Q: The target is a dihydrodipicolinate synthase family protein from Acidaminococcaceae, with this sequence: MNKKPYFGRLITAMVTFFHEDGSLNADGTAEFAAWLLDHGSDSILVSGTTGEAPTMTYAEKEELFTKVIARTKGKGQVIVGTGSNNTADVLEMNKLAEKVGADGVLVVGPYYIKPSQEGFYRHYKTIADNTSLPIIIYNVPGRTGSNILPATIARLAHECKNIVAIKEAA

The starting design is an 82-residue minibinder: RYIMILLDSNGKVKVKVDGKGENDEEIIKKLVKKLREIKKELKKLGAGKKKLAAAAYDDDDGDYDVIIYIEDEDDDYFDLNN

Predicted structure:
Amino acid sequence: MNKKPYFGRLITAMVTFFHEDGSLNADGTAEFAAWLLDHGSDSILVSGTTGEAPTMTYAEKEELFTKVIARTKGKGQVIVGTGSNNTADVLEMNKLAEKVGADGVLVVGPYYIKPSQEGFYRHYKTIADNTSLPIIIYNVPGRTGSNILPATIARLAHECKNIVAIKEAA
Amino acid sequence: RYIMILLDSNGKVKVKVDGKGENDEEIIKKLVKKLREIKKELKKLGAGKKKLAAAAYDDDDGDYDVIIYIEDEDDDYFDLNN
């Protein structure tokens, strides 16, 4: 029986490196991830919903995640960002996260769309039902334009054993 | 520097602060309030024994990264002395 991994106090969202010609620098990114875990980070987040992550292809994400996870093995845990406005896209990216051996997924609430609390519930419930990975809900009303309320959080955490944490923007 | 808050299965609050920040008291109050709101809703669902823990890490820019864990009563993943 596997226990849920402890992600710690500090989950560091890291930038993805690219070479001067614009190609993905997965090796450099993996080295930096290892450095972060050696220098105070308890876990790292790769390909979050901010920055350049939405522009990578599936193949680039697979290469990046694979190399980061391999390089950081034994140093700490790797969480991959899989959030999207489209539930089906999140399911696909979560399957990639499972394939590459991620320790968990961070799922930002749908952004630019203002779902009802029931809409949030159905989105996350479907996601949780379709992965065994630990899920961190990412609630950032300042970017998403909407807020996931305590009642919805409680409902999801009660019903979905793999929803283990909420990351809040300060 | 960081602030850690545990709201245990019985509703008791424990706080650990590593370092000193000007707004620590206000941040702790906001986090405890948030944890209690979630706990209240969990109690309505028959899950009031779940433990809640918050970690707020203050970077050099003065912002806090906050993560709130919701754990089963028997789990010991979160320890204030770490």
């Amino acid at each position: 029986m596997n226990k849920k991994p402890y992600f710690g106090r500090l989950i560091t969202a890291m930038v993805t490196f690219f070479h001067e010609d614009g190609s993905l620098n997965a090796d450099g990114t993996a080295e930096f991830a290892a450095w972060l875990l050696d220098h105070g980070s308890d876990s790292i987040l790769v390909s979050g919903t901010t920055g350049e992550a939405p522009t990578m292809t599936y193949a680039e994400k697979e290469e990046l995640f694979t190399k980061v996870i391999a390089r950081t093995k034994g140093k700490g845990q790797v969480i991959v960002g899989t959030g999207s406005n489209n539930t089906a896209d999140v399911l696909e990216m979560n399957k990639l996260a499972e394939k590459v051996g991620a320790d968990g997924v961070l799922v930002v609430g749908p952004y630019y769309i203002k779902p009802s609390q029931e809409g949030f519930y159905r989105h996350y419930k479907t996601i949780a039902d379709n992965t065994s990975l630990p899920i961190i809900i990412y609630n950032v009303p300042g970017r998403t334009g909407s807020n996931i309320l305590p009642a919805t959080i409680a409902r999801l955490a009660h019903e979905c054993k793999n929803i283990v944490a909420i990351k809040e923007a300060a | 520097r960081y602030i850690m808050i545990l709201l245990d299965s019985n509703g008791k609050v424990k706080v650990k602060v590593d370092g000193k920040g000007e707004n620590d008291e206000e941040i702790i109050k906001k986090l405890v309030k948030k944890l209690r709101e979630i706990k209240k809703e969990l109690k309505k669902l028959g899950a009031g024994k779940k433990k809640l823990a918050a970690a707020a890490y203050d970077d050099d820019d003065g912002d806090y990264d906050v993560i709130i864990y919701i754990e089963d009563e028997d789990d010991d993943y979160f320890d204030l002395n770490n």

Where do they meet?

A: The structures and binding outcomes here are all computed, and none is measured. The binder's fourth strand pairs through its backbone with the target's Val164, Ile166 and Glu168. Its helix lies against the target's helix from Pro150 to His158, while its tail and parts of its sheet meet the target's stretch from Lys4 to Ile11.

Q: The first design makes L35M, A55V and L80I. Ala55, in the third strand, touches the target's Arg9; helix residue Leu35 and tail residue Leu80 have no lasting contact. What happens?

A: Computed binding goes up, and this becomes the running best. Val55 still meets Arg9, perhaps more snugly, while Met35 and Ile80 make no lasting contact. No single edit can take the credit.

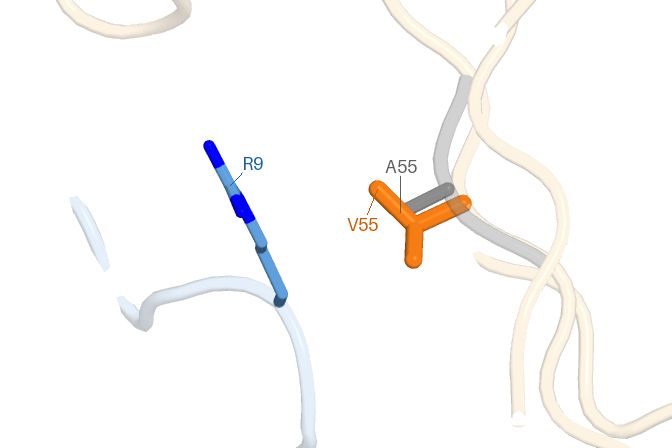
A55V beside the target's Arg9, with the old side chain gray, the new one orange and target residues blue. Here and below, any dashes link polar atoms that lie close in one sampled model; the description keeps to bonds found in a majority of the models.

Q: What about L45D with Y57L? Leu45, in the helix, rests on the target's Ala154, Arg155 and His158, and Tyr57, in the third strand, on its Arg9 and Leu10.

A: The modelled interaction gets weaker. Asp45 reaches only His158, and Leu57 only Leu10. Both side chains are smaller and probably cover less of the target.

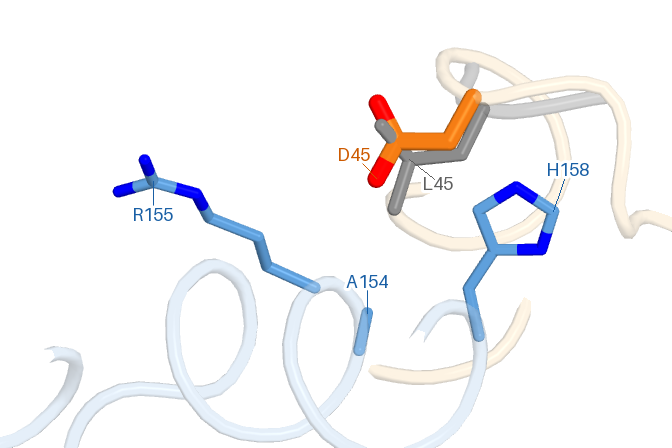
L45D with the target's Ala154, Arg155 and His158.

Q: Next come E41L, D65N and F78L. Helix residue Glu41 touches the target's Pro150 and Ala151, strand residue Asp65 forms a salt bridge with its Lys167, and tail residue Phe78 lies on its Tyr6.

A: Computed binding goes down sharply. Leu41 keeps the same neighbors, uncharged Asn65 only grazes Lys167, and Leu78 moves to the target's Gly8 and Arg9. Other helix contacts loosen too, so the cause may be shared.

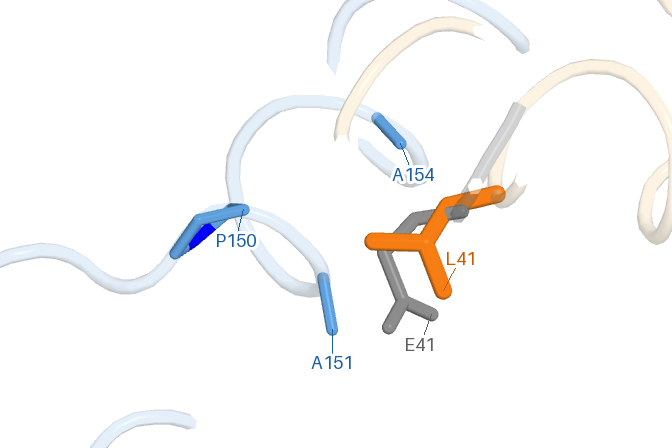
E41L with the target's Pro150, Ala151 and Ala154.

Q: Suppose D65N comes with K30R and Y69W instead. Lys30, in the helix, hydrogen-bonds to the backbone of the target's Ala170. Tyr69, in the fourth strand, bonds to the backbone of its Gly8 and touches Ala165.

A: Computed binding is about level, so the running best stays. Arg30 loses its contact and the salt bridge goes again, while Trp69 spreads over the target's Ile11, Val164 and Ala165. The larger ring may offset the lost polar contacts, or they may matter little.

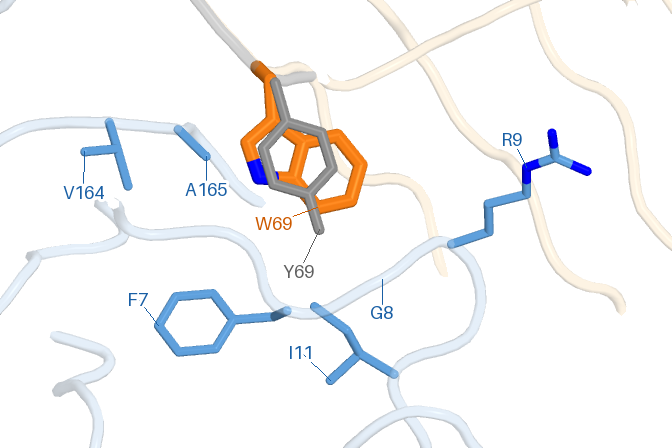
Y69W with the target's Phe7, Gly8, Arg9, Ile11, Val164 and Ala165.

Q: How do L45R, I68V and F78V fare? Leu45 and Phe78 sit as before; Ile68 pairs backbones with the target's Ile166 and touches its Glu168.

A: They give a weaker modelled interaction. Arg45 loses the target's Ala154 and brings a positive charge beside its Arg155, probably a poor match. Val68 keeps the pairing but no longer reaches Glu168, and Val78 stays on Tyr6.

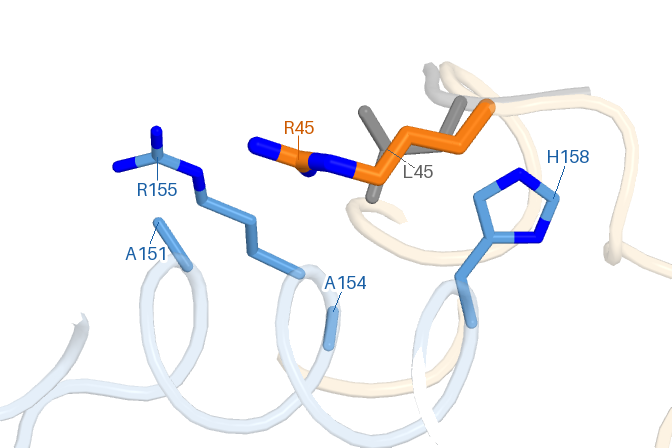
L45R with the target's Ala151, Ala154, Arg155 and His158.

Q: And E41D with F78P, replacing the residues on the target's Pro150 and Ala151 and on its Tyr6?

A: Computed binding goes down. The shorter Asp41 hydrogen-bonds to the backbone of Ala151 but leaves Pro150. Pro78 holds no contact, and the binder's Tyr77 also leaves Tyr6, suggesting that proline disturbs the tail.

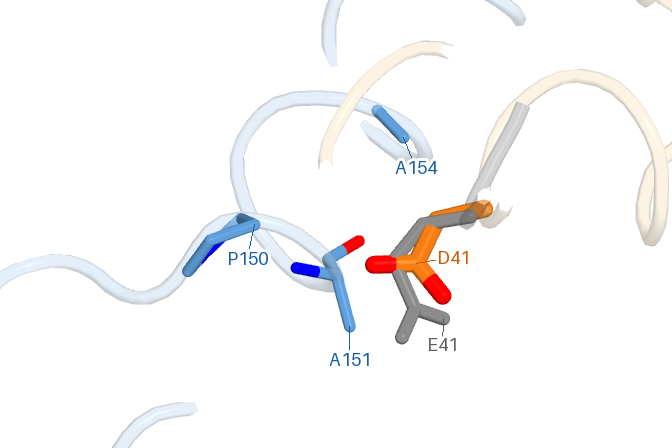
E41D with the target's Pro150, Ala151 and Ala154.

Q: Those positions change again in E41I and F78Y, along with V66K. Val66 pairs backbones with the target's Glu168 and lies against it.

A: The modelled interaction gets much weaker. Ile41 adds the target's Ala154, and Lys66 keeps its contacts without forming a salt bridge. Tyr78 moves to the target's Lys4 and Pro5, while the binder's Tyr77 loses Lys4 and Tyr6. That rearranged tail may be costly.

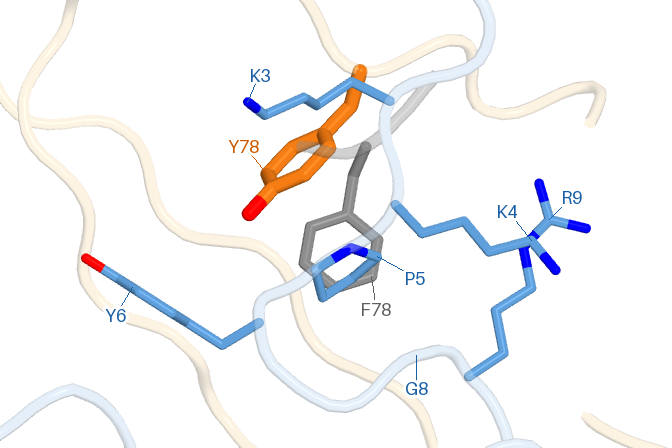
F78Y with the target's Lys3, Lys4, Pro5, Tyr6, Gly8 and Arg9.

Q: What of D18L and G19D, in the second strand and the loop after it? Neither old residue has a lasting target contact.

A: Computed binding holds roughly steady, and the edits are not kept. The new residues also stay clear of the target, which likely explains it, though some contacts shift elsewhere.

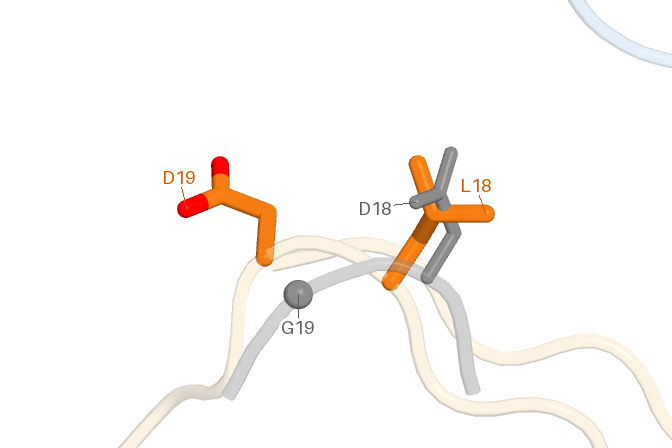
D18L and G19D, with no target residue near enough to draw.

Q: Now take I38F, L45Y and D79L. Helix residue Ile38 touches the target's Pro150 and Ile153, Leu45 spans Ala154, Arg155 and His158, and tail residue Asp79 has a backbone hydrogen bond to its Arg9.

A: There is a large drop in computed binding. Phe38 trades Pro150 for the target's Ala154 and Ile166, Tyr45 keeps the same neighbors, and Leu79 only brushes Arg9. The binder shifts on the target, possibly because the two rings crowd the helices.

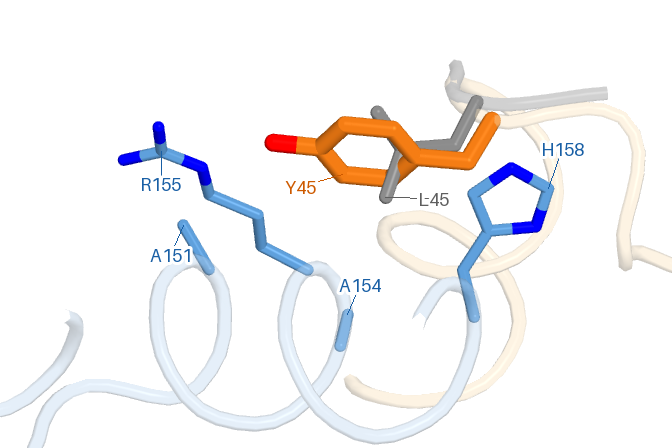
L45Y with the target's Ala151, Ala154, Arg155 and His158.

Q: What do M4A and A47S do? Met4, in the first strand, lies on the target's Arg9, and Ala47, just past the helix, on its His158.

A: The modelled interaction gets stronger, making this the running best. Ser47 hydrogen-bonds to His158, as does the backbone of the binder's Leu45, while Ala4 scarcely meets Arg9. A small hydroxyl plausibly suits the histidine, though extra room around Arg9 could also help.

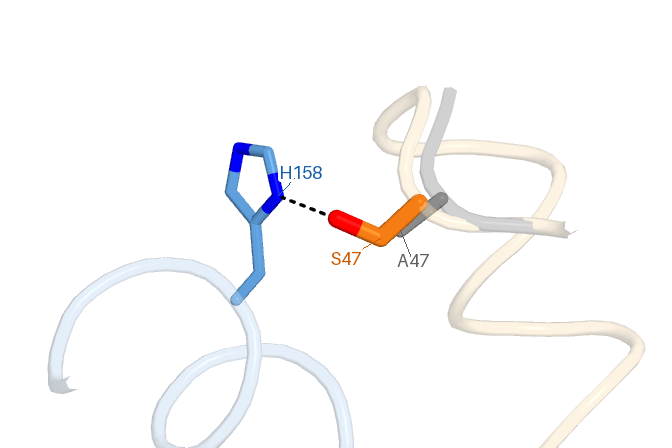
A47S with the target's His158.

Q: From that design, what about E41F and F78D? Glu41 now touches just the target's Ala151, and Phe78 still lies on its Tyr6.

A: Computed binding goes down. Phe41 covers the target's Pro150 and Ala151, but Asp78 holds no contact and the binder's Tyr77 leaves Tyr6. A carboxylate is probably a poor substitute for a ring against that tyrosine.

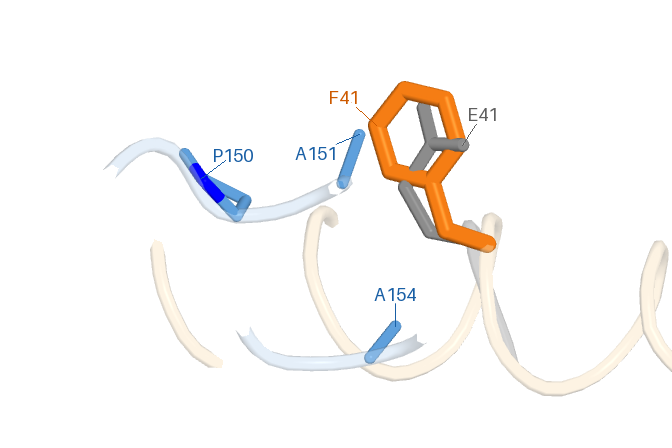
E41F with the target's Pro150, Ala151 and Ala154.

Q: Consider D65E, Y69F and F78S. Asp65 bridges to the target's Lys167 and Phe78 meets its Tyr6. Tyr69 touches its Tyr6 and Ala165 and hydrogen-bonds to the backbone of Phe7 and Gly8.

A: The result is a weaker modelled interaction. Glu65 preserves the salt bridge. Phe69, lacking a hydroxyl, loses the hydrogen bonds and settles on the target's Arg9, Ile11 and Ala165, while Ser78 holds no contact. Both leave Tyr6, which may contribute.

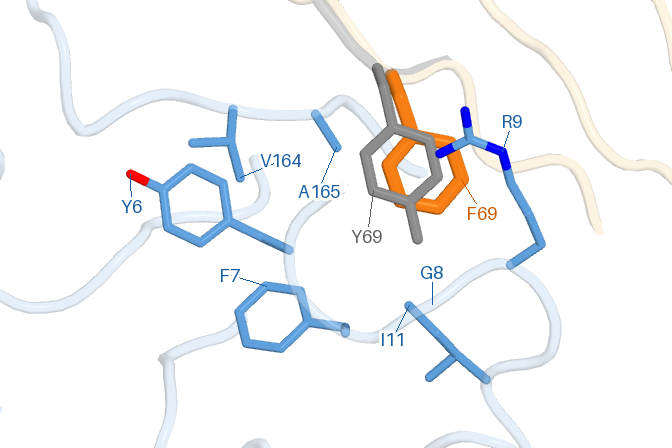
Y69F with the target's Tyr6, Phe7, Gly8, Arg9, Ile11, Val164 and Ala165.

Q: And L45W with I70F? Leu45 has its usual helix contacts plus the backbone bond to the target's His158. Ile70 touches its Ala157 and pairs backbones with Val164.

A: Down goes computed binding. Trp45 loses Ala154 and the bond to His158. Phe70 keeps its contacts and adds packing on the target's Ile153, Val164, Ala165 and Ile166. More contact need not mean a better fit, and these rings may be too bulky.

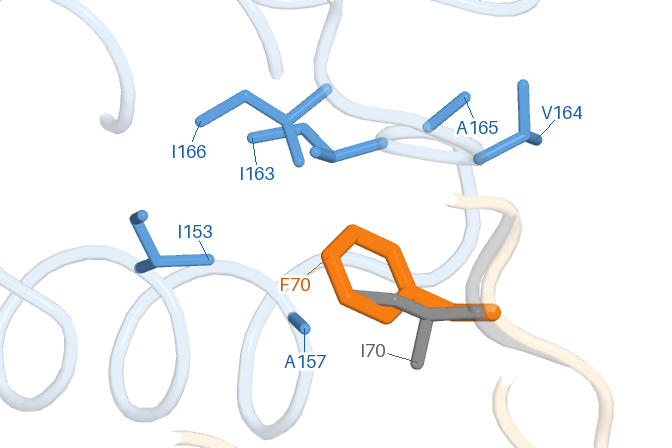
I70F with the target's Ile153, Ala157, Ile163, Val164, Ala165 and Ile166.

Q: How about L45F, Y57W and Y69H? Leu45 and Tyr69 sit as just described, and Tyr57 touches the target's Leu10.

A: The modelled interaction weakens. Phe45 and Trp57 keep their predecessors' contacts, but His69 retains only the target's Tyr6. Its smaller ring seems to supply neither tyrosine's hydrogen bonds nor tryptophan's broad packing.

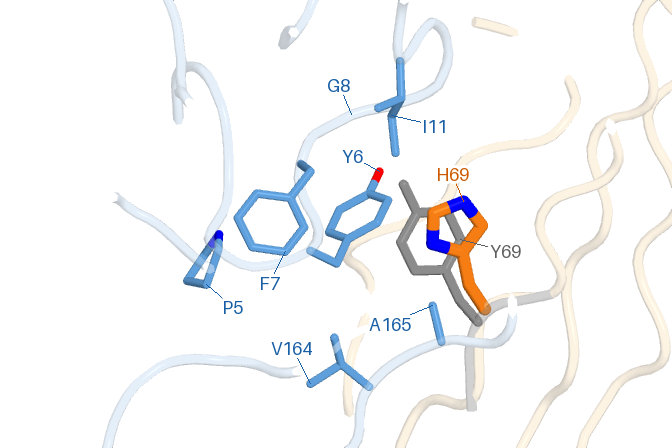
Y69H with the target's Pro5, Tyr6, Phe7, Gly8, Ile11, Val164 and Ala165.

Q: What follows from L45Q, V66M and Y77E? Leu45 lies on the target's helix, Val66 pairs with its Glu168, and tail residue Tyr77 covers its Lys4, Pro5 and Tyr6.

A: Computed binding goes down steeply. Gln45 loses the target's Ala154, Met66 keeps the pairing and adds packing on Glu168, and Glu77 has no lasting contact. Removing the tail's tyrosine ring is a likely contributor, though it is not tested alone.

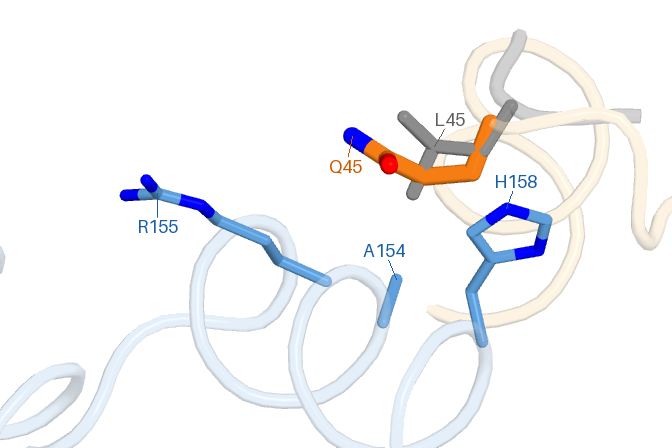
L45Q with the target's Ala154, Arg155 and His158.

Q: What about A4I and N82L? Ala4 and the terminal Asn82 each only graze the target's Arg9.

A: The modelled interaction gets weaker. Ile4 rests on Arg9 and the backbone of Leu82 bonds to it, but the binder's Ile80 loses its own bond there, and Tyr69 its bond to the target's Phe7. Added bulk around Arg9 may unsettle the neighbors.

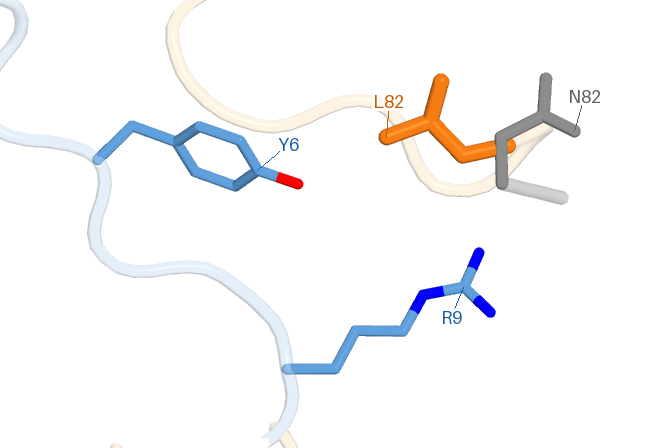
N82L with the target's Tyr6 and Arg9.

Q: And V55A with Y69F? Val55 touches the target's Arg9, while Tyr69 lies on its Tyr6 and Ala165 and bonds to Phe7 and Gly8.

A: Computed binding goes down. Ala55 has no lasting contact. Phe69 lies on the target's Phe7, Ile11 and Ala165 without hydrogen bonds, and the binder's Phe78 leaves Tyr6. Phenylalanine may lose the hydroxyl without gaining tryptophan's surface, though either edit could be responsible.

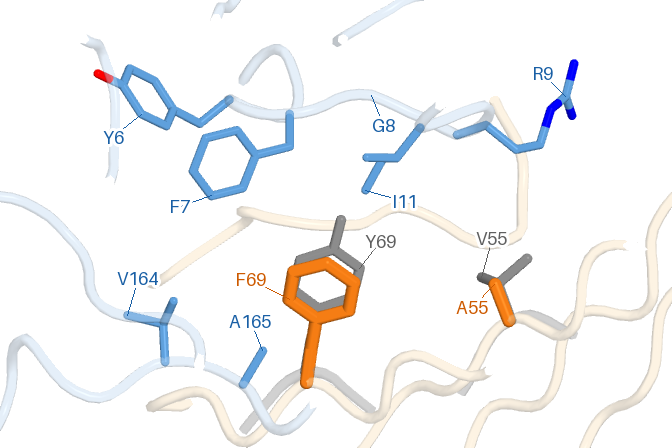
Y69F and V55A with the target's Tyr6, Phe7, Gly8, Arg9, Ile11, Val164 and Ala165.

Q: Which design is best overall?

A: The one carrying L35M, A55V, L80I, M4A and A47S. Its modelled interaction is much stronger than the starting design's, and its interface is predicted with confidence. Its sequence is: RYIAILLDSNGKVKVKVDGKGENDEEIIKKLVKKMREIKKELKKLGSGKKKLAAVAYDDDDGDYDVIIYIEDEDDDYFDINN

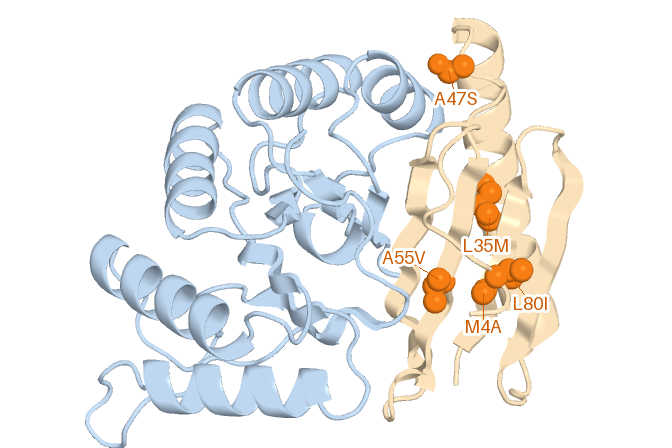
The final complex, with the target pale blue, the binder pale orange and side chains that differ from the start as orange spheres.

Q: What does this target want from a binder?

A: The predictions favor backbone pairing from the binder's Val66, Ile68 and Ile70 to the target's Glu168, Ile166 and Val164. Against the target's helix, they favor medium aliphatic side chains at binder positions 38, 45 and 70, with Ser47 bonding to His158. Every design replacing Leu45, whether with a charged, polar or aromatic residue, has lower computed binding.

Along the target's Lys4 to Gly8, they favor the binder's Tyr77 and Phe78, plus Tyr69, where tryptophan appears tolerated. Beside the target's Arg9, they favor the binder's Ala4 and Val55. The salt bridge from the binder's Asp65 seems less important, and its Glu41 is hard to judge because it only ever changes together with Phe78.

Since edits always come in groups, each preference is an inference. On that footing, the predictions argue against wedging large rings between the helices, crowding the target's Arg9, or stripping the aromatic residues from the binder's tail.